The target is a putative lumazine-binding protein from Sphingobacterium.

Target sequence: MNKIIATIATVFTLAFGLNASAAENANPLKKLDSKAIALTYLQTISTGNTLYNKYLYTSDFEYSNSVNNQTSNRSEYLAFLKANKGLVYNCKTTYEIMDQAGTTAVGKATMKFEKFTRIDYITMIQTQDGWKVSKVVTTYP

Starting minibinder: MSLEEAVEVIRAQIEKEAEEKGDPAGRIRILKAEKEGNFYKFYLENPKGRRFSVKLHKDFEPNLLRQEFMQFLIIYSS

In silico complex, binder last:
Amino acid sequence: MNKIIATIATVFTLAFGLNASAAENANPLKKLDSKAIALTYLQTISTGNTLYNKYLYTSDFEYSNSVNNQTSNRSEYLAFLKANKGLVYNCKTTYEIMDQAGTTAVGKATMKFEKFTRIDYITMIQTQDGWKVSKVVTTYP
Amino acid sequence: MSLEEAVEVIRAQIEKEAEEKGDPAGRIRILKAEKEGNFYKFYLENPKGRRFSVKLHKDFEPNLLRQEFMQFLIIYSS
């Protein structure tokens, strides 16, 4: 009786711990390939959807644009995206893979607005927790 | 939009951020603004005296101009 109760309590504690830990650490993007990650990034930027932002970026992520010398780290960039939550770009979007070799991929996202075009070059790496964006460079052709 | 309109959009965003933060970063000052090709270049100074410049596309709509400028507010208000 006591051994069975202790075993059940141990299993229950492990199940709760495993379930809670898995739920807190579960990455809904883990099985996506690099193209799907890049498209998720593009949707995030163009629609102000912040739901997946904590899963998209590496810890050493860096953002920059070609006309300015400043860079944003992951924390600064996520704060920027949070500030822009719900804001939808009025643009047409397209994506193309530029290259993929092993655990590294580079893609090109084009956002065509009425009077200008924005291009993001997206560098991605495959981690143990799935593909993530490690660098973005924006330019205005 | 005109350079003058862009300056006012940027100024309004600076004031909004200072009010929302209870002025913890103080107010970024606009020292100068000028057109440089397809961009408006803003010369700015944060409350700690750090000077920087920001180029924003002249054809950004006001909401996009505010959004893109916010990224620099985050970098330079810390």

All structures and outcomes here come from computational predictions of the interface, not from measurements.

Q: What happens with p.Phe39Glu, in the binder's second strand?

A: The modelled interface deteriorates sharply. Phe39 rests against target Val67 and Tyr140, whereas glutamate reaches only Val67. Binder Ser53 also loses its backbone hydrogen bond to target Gln70. A charged group probably suits this hydrophobic patch poorly.

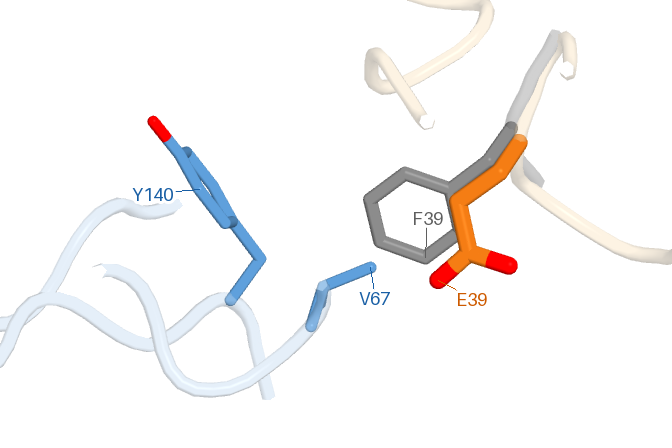
Binder p.Phe39Glu beside target Val67 and Tyr140, with the old side chain gray, the new one orange and target residues blue. In every panel, a dashed line is a polar contact in that particular model; a bond that most other predictions lack is treated as absent in the text.

Q: How does p.Phe39Leu fare at the same site?

A: This candidate is predicted to bind worse. Leucine keeps target Val67 but also misses Tyr140, and binder Ser53 again loses its bond. Hydrophobicity alone seems insufficient without the ring's reach.

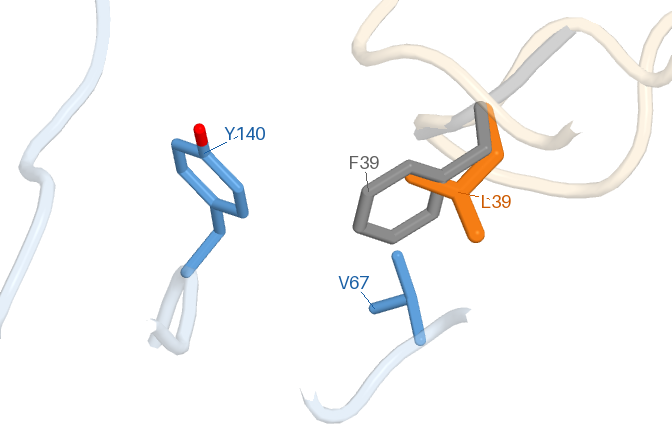
Binder p.Phe39Leu with target Val67 and Tyr140.

Q: What about p.Phe72Leu, in the binder's second helix?

A: The modelled interface deteriorates. Phe72 lies against target Asn68 and Gln70, and leucine retains only Asn68, suggesting that a broad ring covers this loop better. Binder Glu68 also trades its salt bridge with target Arg118 for a hydrogen bond to Asn65.

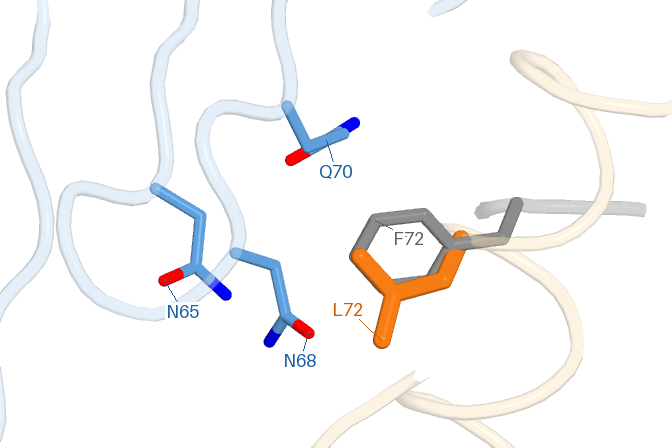
Binder p.Phe72Leu with target Asn65, Asn68 and Gln70.

Q: What follows from p.Ile74Leu, further along that helix?

A: Predicted binding is worse. Ile74 fits against Glu76, Ala79 and Phe80 on a target helix, while leucine meets only Phe80. The two side chains are isomers, so the position of the branch probably matters.

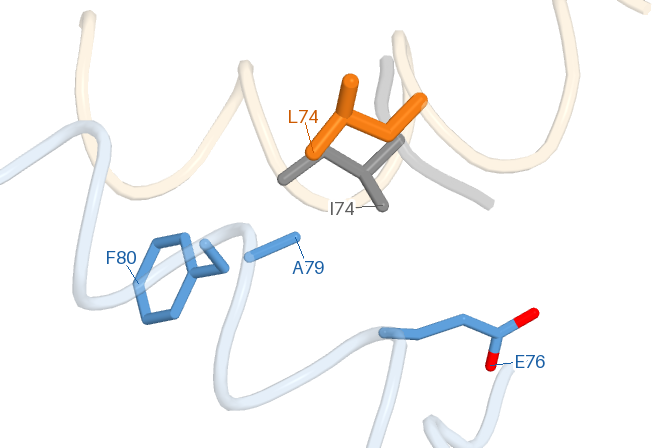
Binder p.Ile74Leu with target Glu76, Ala79 and Phe80.

Q: And p.Ile74Glu?

A: Here too the modelled interface deteriorates. Glutamate makes no lasting contact with the target. It replaces a nonpolar surface and may be repelled by target Glu76.

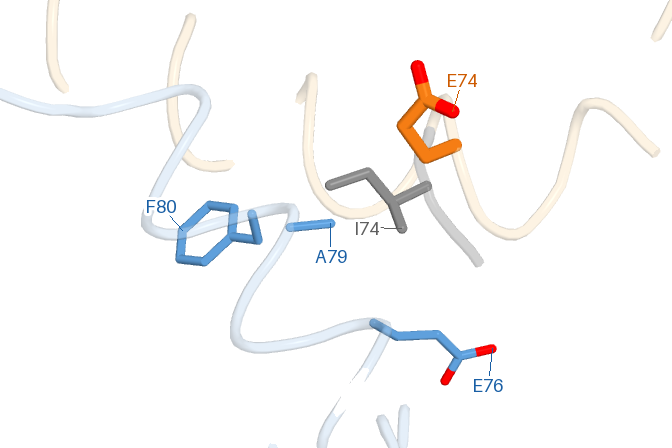
Binder p.Ile74Glu with target Glu76, Ala79 and Phe80.

Q: What does p.Phe39Tyr/p.Val54Ile do in the binder's second and third strands?

A: The pair is predicted to bind far worse. Tyr39 keeps target Val67 but loses Tyr140, while position 54 only grazes target Asn68 with either side chain. Binder His57 also leaves target Phe116. The added hydroxyl may fit badly, but the two mutations cannot be separated.

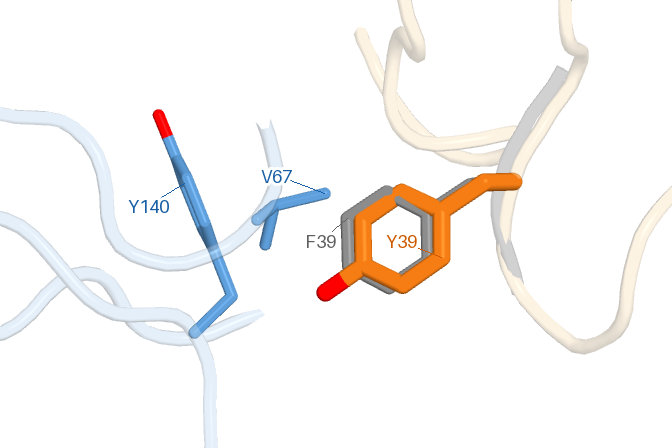
Binder p.Phe39Tyr with target Val67 and Tyr140.

Q: How does p.Phe72Tyr play out in the binder's second helix?

A: The modelled interface improves, and this becomes the current lead. Tyrosine preserves the contact with target Gln70 and turns simple contact with Asn68 into a hydrogen bond. A ring with a polar tip appears well matched to this amide-rich loop.

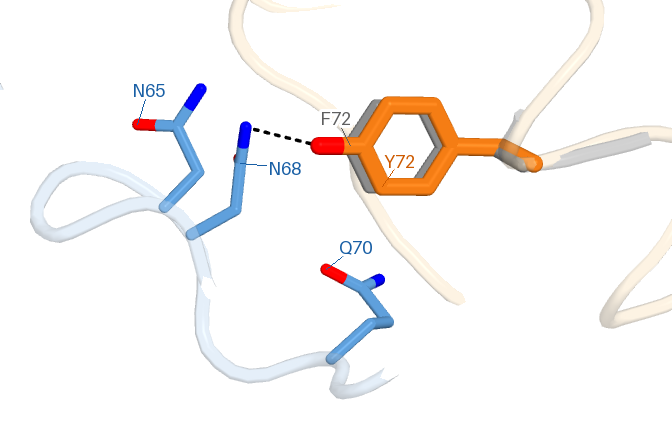
Binder p.Phe72Tyr with target Asn65, Asn68 and Gln70.

Q: With Tyr72 carried forward, what comes of p.Lys55Tyr/p.Ile75Leu, in the third strand and second helix?

A: Predicted binding is much worse. Tyr55 keeps the backbone hydrogen bond to target Asn68 and leans on Val67 and Asn68. Leu75 settles against target Glu76, which isoleucine only brushed. However, binder Ile74 loses Glu76, and binder Ser53 and Tyr72 lose Gln70, so the new contacts may displace more useful ones.

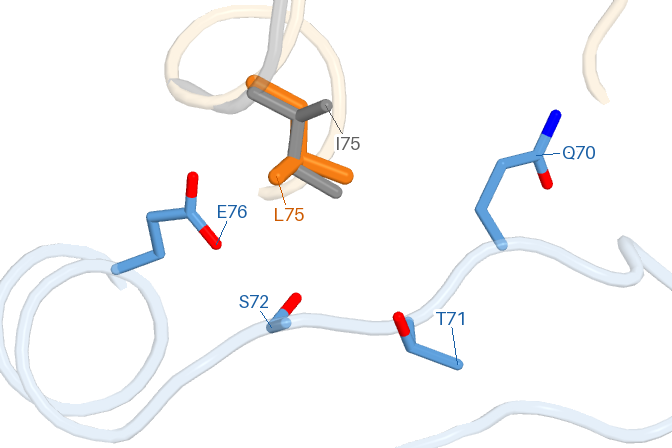
Binder p.Ile75Leu with target Gln70, Thr71, Ser72 and Glu76.

Q: What is the effect of p.Gln71Trp/p.Tyr76Asn, both in the binder's second helix?

A: The modelled interface deteriorates. Trp71 keeps glutamine's contacts with target Tyr63, Ser72 and Phe80 and spreads to Asn65, Gln70 and Thr71. Asn76 still hydrogen-bonds to target Gln70 but no longer lies against it, and binder Glu68 loses its salt bridge. These losses may outweigh tryptophan's wider footprint.

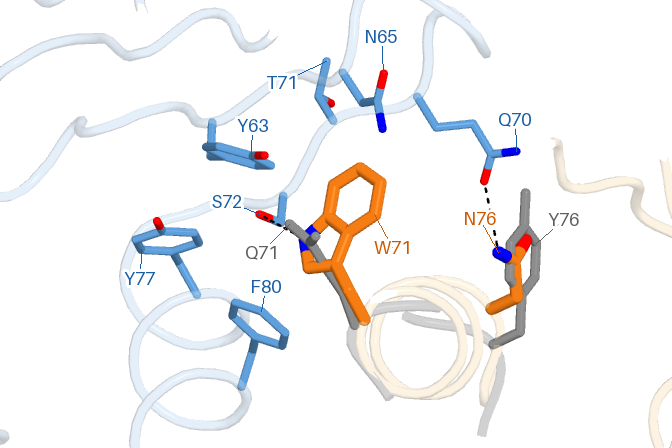
Binder p.Gln71Trp/p.Tyr76Asn with target Tyr63, Asn65, Gln70, Thr71, Ser72, Tyr77 and Phe80.

Q: How does p.Tyr72Glu compare with the current lead?

A: It is predicted to bind far worse. Glutamate still hydrogen-bonds to target Asn68 but gives up Gln70, and binder Gln71 loses its bond to target Ser72. Together with the leucine result, this suggests that position 72 needs the ring, with the hydrogen bond as a bonus.

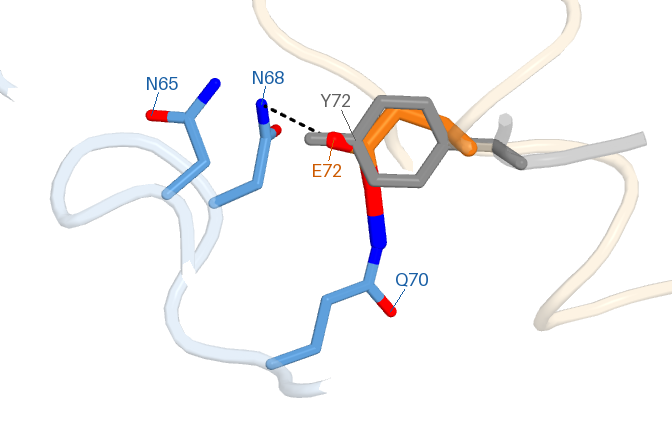
Binder p.Tyr72Glu with target Asn65, Asn68 and Gln70.

Q: What does p.Ser53Thr do in the binder's third strand?

A: The modelled interface is essentially unchanged, and the current lead stays. Both residues bond to target Gln70 through the backbone, which plausibly explains why an extra methyl group matters little.

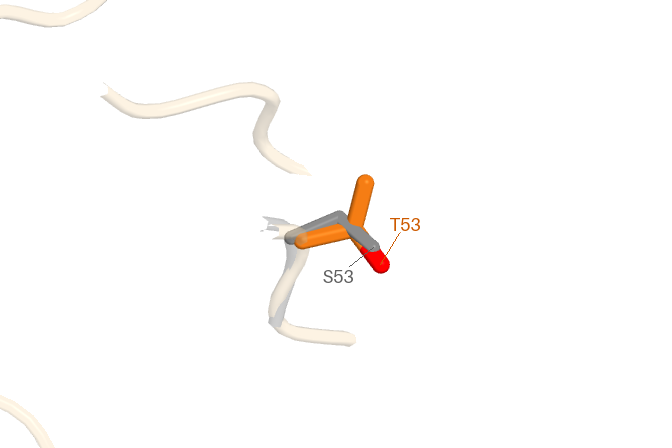
Close-up of binder p.Ser53Thr, with no target residue near enough to draw.

Q: What happens with p.Leu64Glu/p.Gln71Leu, in the binder's second helix?

A: The candidate is predicted to bind better and becomes the current lead. Glu64 keeps target Tyr89 and Phe113, lets go of Phe116 and gains a hydrogen bond to the backbone of Asn90. Leu71 gives up the bond to target Ser72 but stays against Tyr63 and Phe80, aromatic neighbours likely to suit a nonpolar side chain. Binder Phe60 also gains target Tyr89. Neither mutation can be credited alone, and both are carried forward.

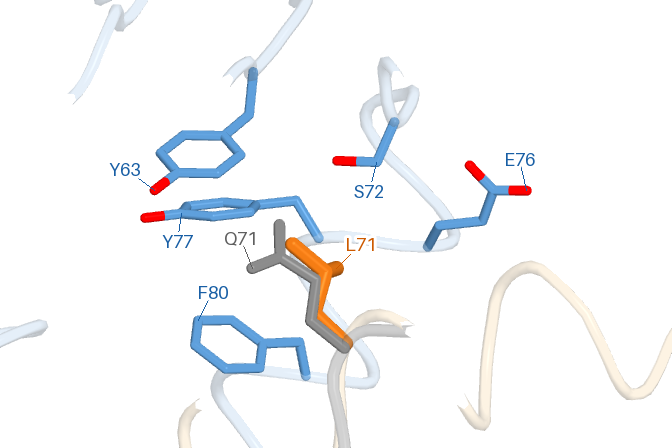
Binder p.Gln71Leu with target Tyr63, Ser72, Glu76, Tyr77 and Phe80.

Q: Where does p.Glu64Gly/p.Tyr72Phe take the same helix?

A: The modelled interface deteriorates. Glycine hardly reaches target Tyr89 and loses Phe113 and the Asn90 bond. Phe72 contacts target Asn68 and Gln70 without hydrogen bonding, undoing an earlier gain. Both mutations probably contribute, and glycine also tends to loosen helices.

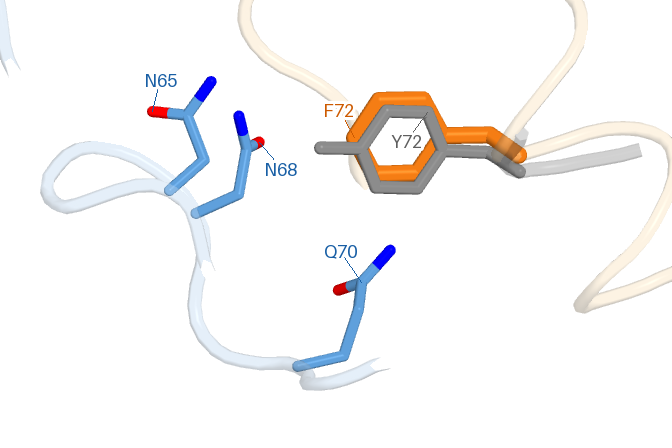
Binder p.Tyr72Phe with target Asn65, Asn68 and Gln70.

Q: What about p.Phe60Met/p.Tyr76Phe, in a binder loop and the second helix?

A: This pair is predicted to bind worse. Phe60 nestles among target Tyr89, Phe113, Phe116 and Tyr140, whereas methionine keeps only Phe116 and Tyr140. Phe76 stays against target Gln70 but lacks tyrosine's hydrogen bond, and binder Glu61 loses target Asn90. Either mutation could be responsible.

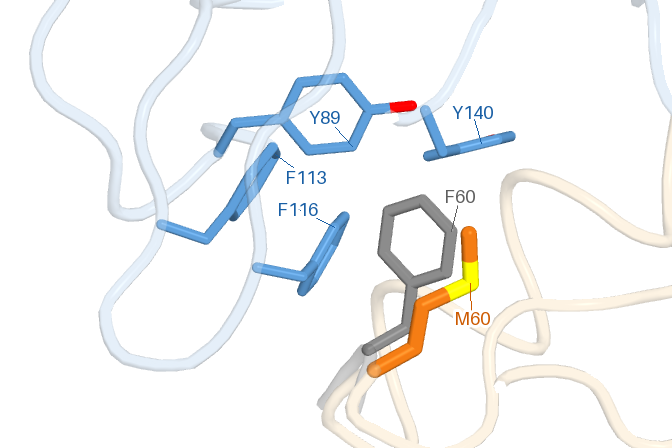
Binder p.Phe60Met with target Tyr89, Phe113, Phe116 and Tyr140.

Q: How does p.Lys55Arg fare in the binder's third strand?

A: Predicted binding stays about level, so the current lead keeps lysine. Arginine preserves the contact with target Val67 and the backbone bond to Asn68, adding a hydrogen bond to Val67's backbone without evident benefit. Either long, basic side chain seems acceptable.

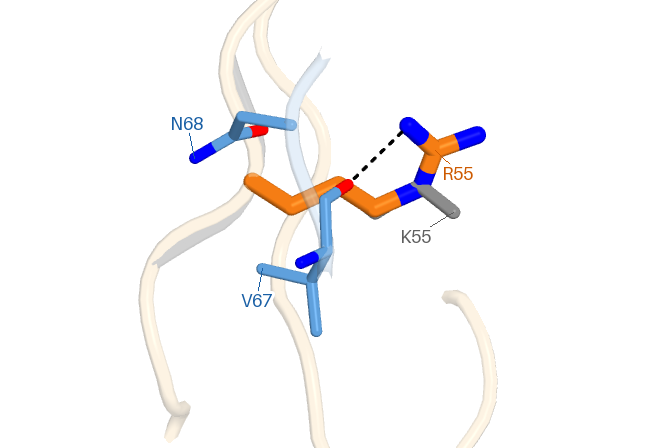
Binder p.Lys55Arg with target Val67 and Asn68.

Q: What results from p.His57Ile/p.Gln67Trp, in the third strand and second helix?

A: The modelled interface deteriorates markedly. Ile57 keeps histidine's partners, target Phe116 and Tyr140. Trp67 still meets target Phe80, Asn84 and Tyr89, but loses Leu87 and glutamine's hydrogen bond to the Phe80 backbone. Binder Phe60 also parts from target Tyr89 and Tyr140. Tryptophan's bulk may be disruptive, though its effect is not isolated.

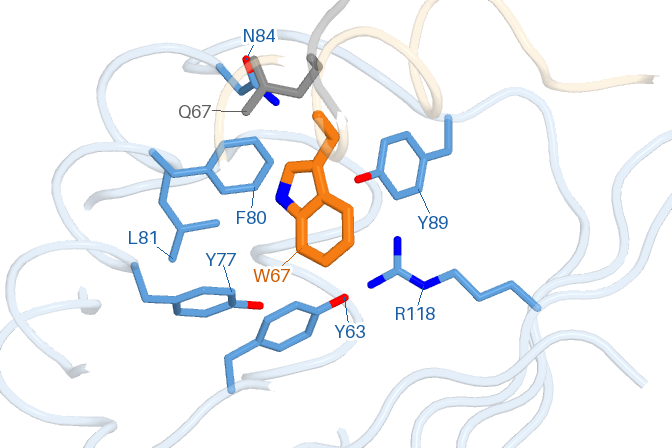
Binder p.Gln67Trp with target Tyr63, Tyr77, Phe80, Leu81, Asn84, Tyr89 and Arg118.

Q: What does p.Phe60Leu do in the binder's loop?

A: The candidate is predicted to bind about as well, and Phe60 stays. Leucine retains only Phe116 of the target's aromatic cluster, so the contacts do not explain this tolerance. It does caution against blaming methionine for the earlier paired result.

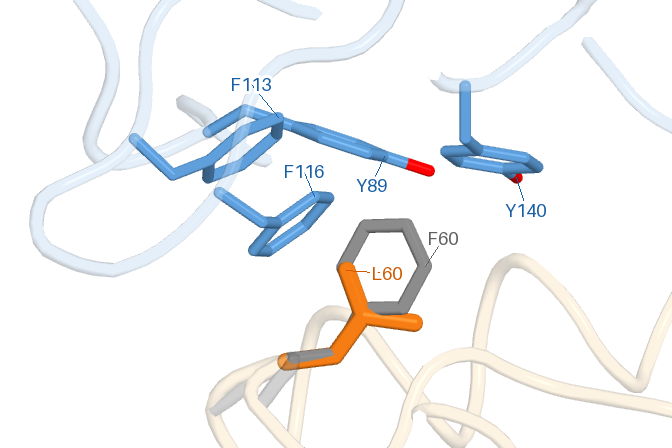
Binder p.Phe60Leu with target Tyr89, Phe113, Phe116 and Tyr140.

Q: How does p.Glu68Asp/p.Leu71Gln turn out in the binder's second helix?

A: Predicted binding is worse. The shorter Asp68 keeps the salt bridge with target Arg118 but neither touches nor hydrogen-bonds to Tyr89. Gln71 meets target Tyr63 and Phe80, as leucine does, with a more polar group. Lost reach, added polarity or both may be the cause.

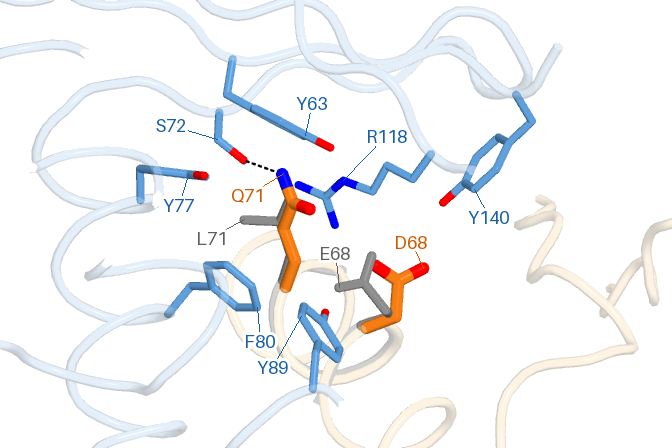
Binder p.Glu68Asp/p.Leu71Gln with target Tyr63, Ser72, Tyr77, Phe80, Tyr89, Arg118 and Tyr140.

Q: What happens with p.Phe39Asp/p.Ser53Leu, in the binder's second and third strands?

A: The modelled interface deteriorates greatly. Asp39 holds neither target Val67 nor Tyr140, and Leu53 only skims target Asn68, without the backbone bond to Gln70. This echoes the glutamate result at position 39, although leucine may share the blame.

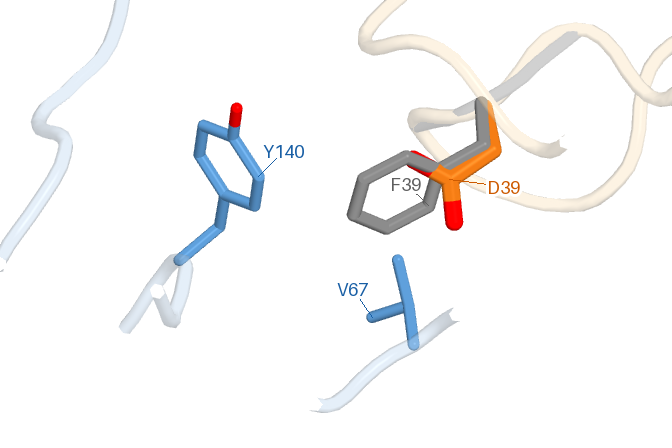
Binder p.Phe39Asp with target Val67 and Tyr140.

The best design overall carries p.Leu64Glu/p.Gln71Leu/p.Phe72Tyr. It has a confidently modelled interface and is predicted to bind far better than the starting binder.

Final sequence: MSLEEAVEVIRAQIEKEAEEKGDPAGRIRILKAEKEGNFYKFYLENPKGRRFSVKLHKDFEPNELRQEFMLYLIIYSS

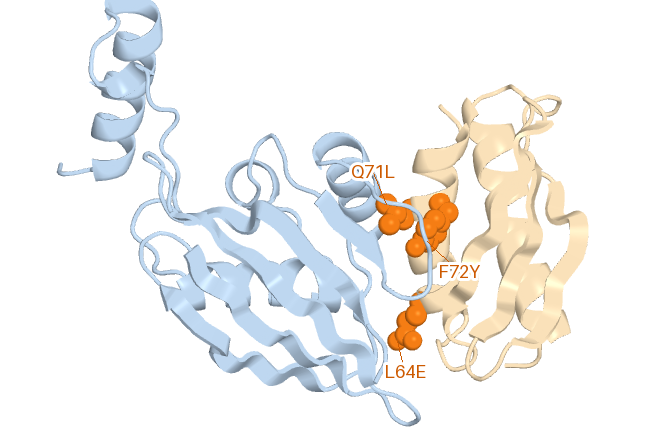
The final complex, with the target pale blue, the binder pale orange and side chains that differ from the start as orange spheres.

On the binder's strands, the predictions favor phenylalanine at 39 against target Val67 and Tyr140, serine or threonine at 53 with its backbone bonded to Gln70, and lysine or arginine at 55. Loop position 60 accepts phenylalanine or leucine beside target Phe116.

On the binder's second helix, they favor tyrosine at 72 for target Asn68 and Gln70, isoleucine at 74 for Glu76, Ala79 and Phe80, and the pairing of Glu64, bonded to the target's Asn90 backbone, with Leu71 against its Tyr63 and Phe80. Evidence from paired mutations also supports keeping binder Gln67 for the target's Phe80 backbone, Glu68 for Tyr89 and Arg118, and Tyr76 for Gln70.

The predictions argue against acidic residues or leucine at binder positions 39, 72 and 74 and, less certainly, against tryptophan at 67 or 71. They favor side chains that fit their own patch while leaving neighbouring contacts intact.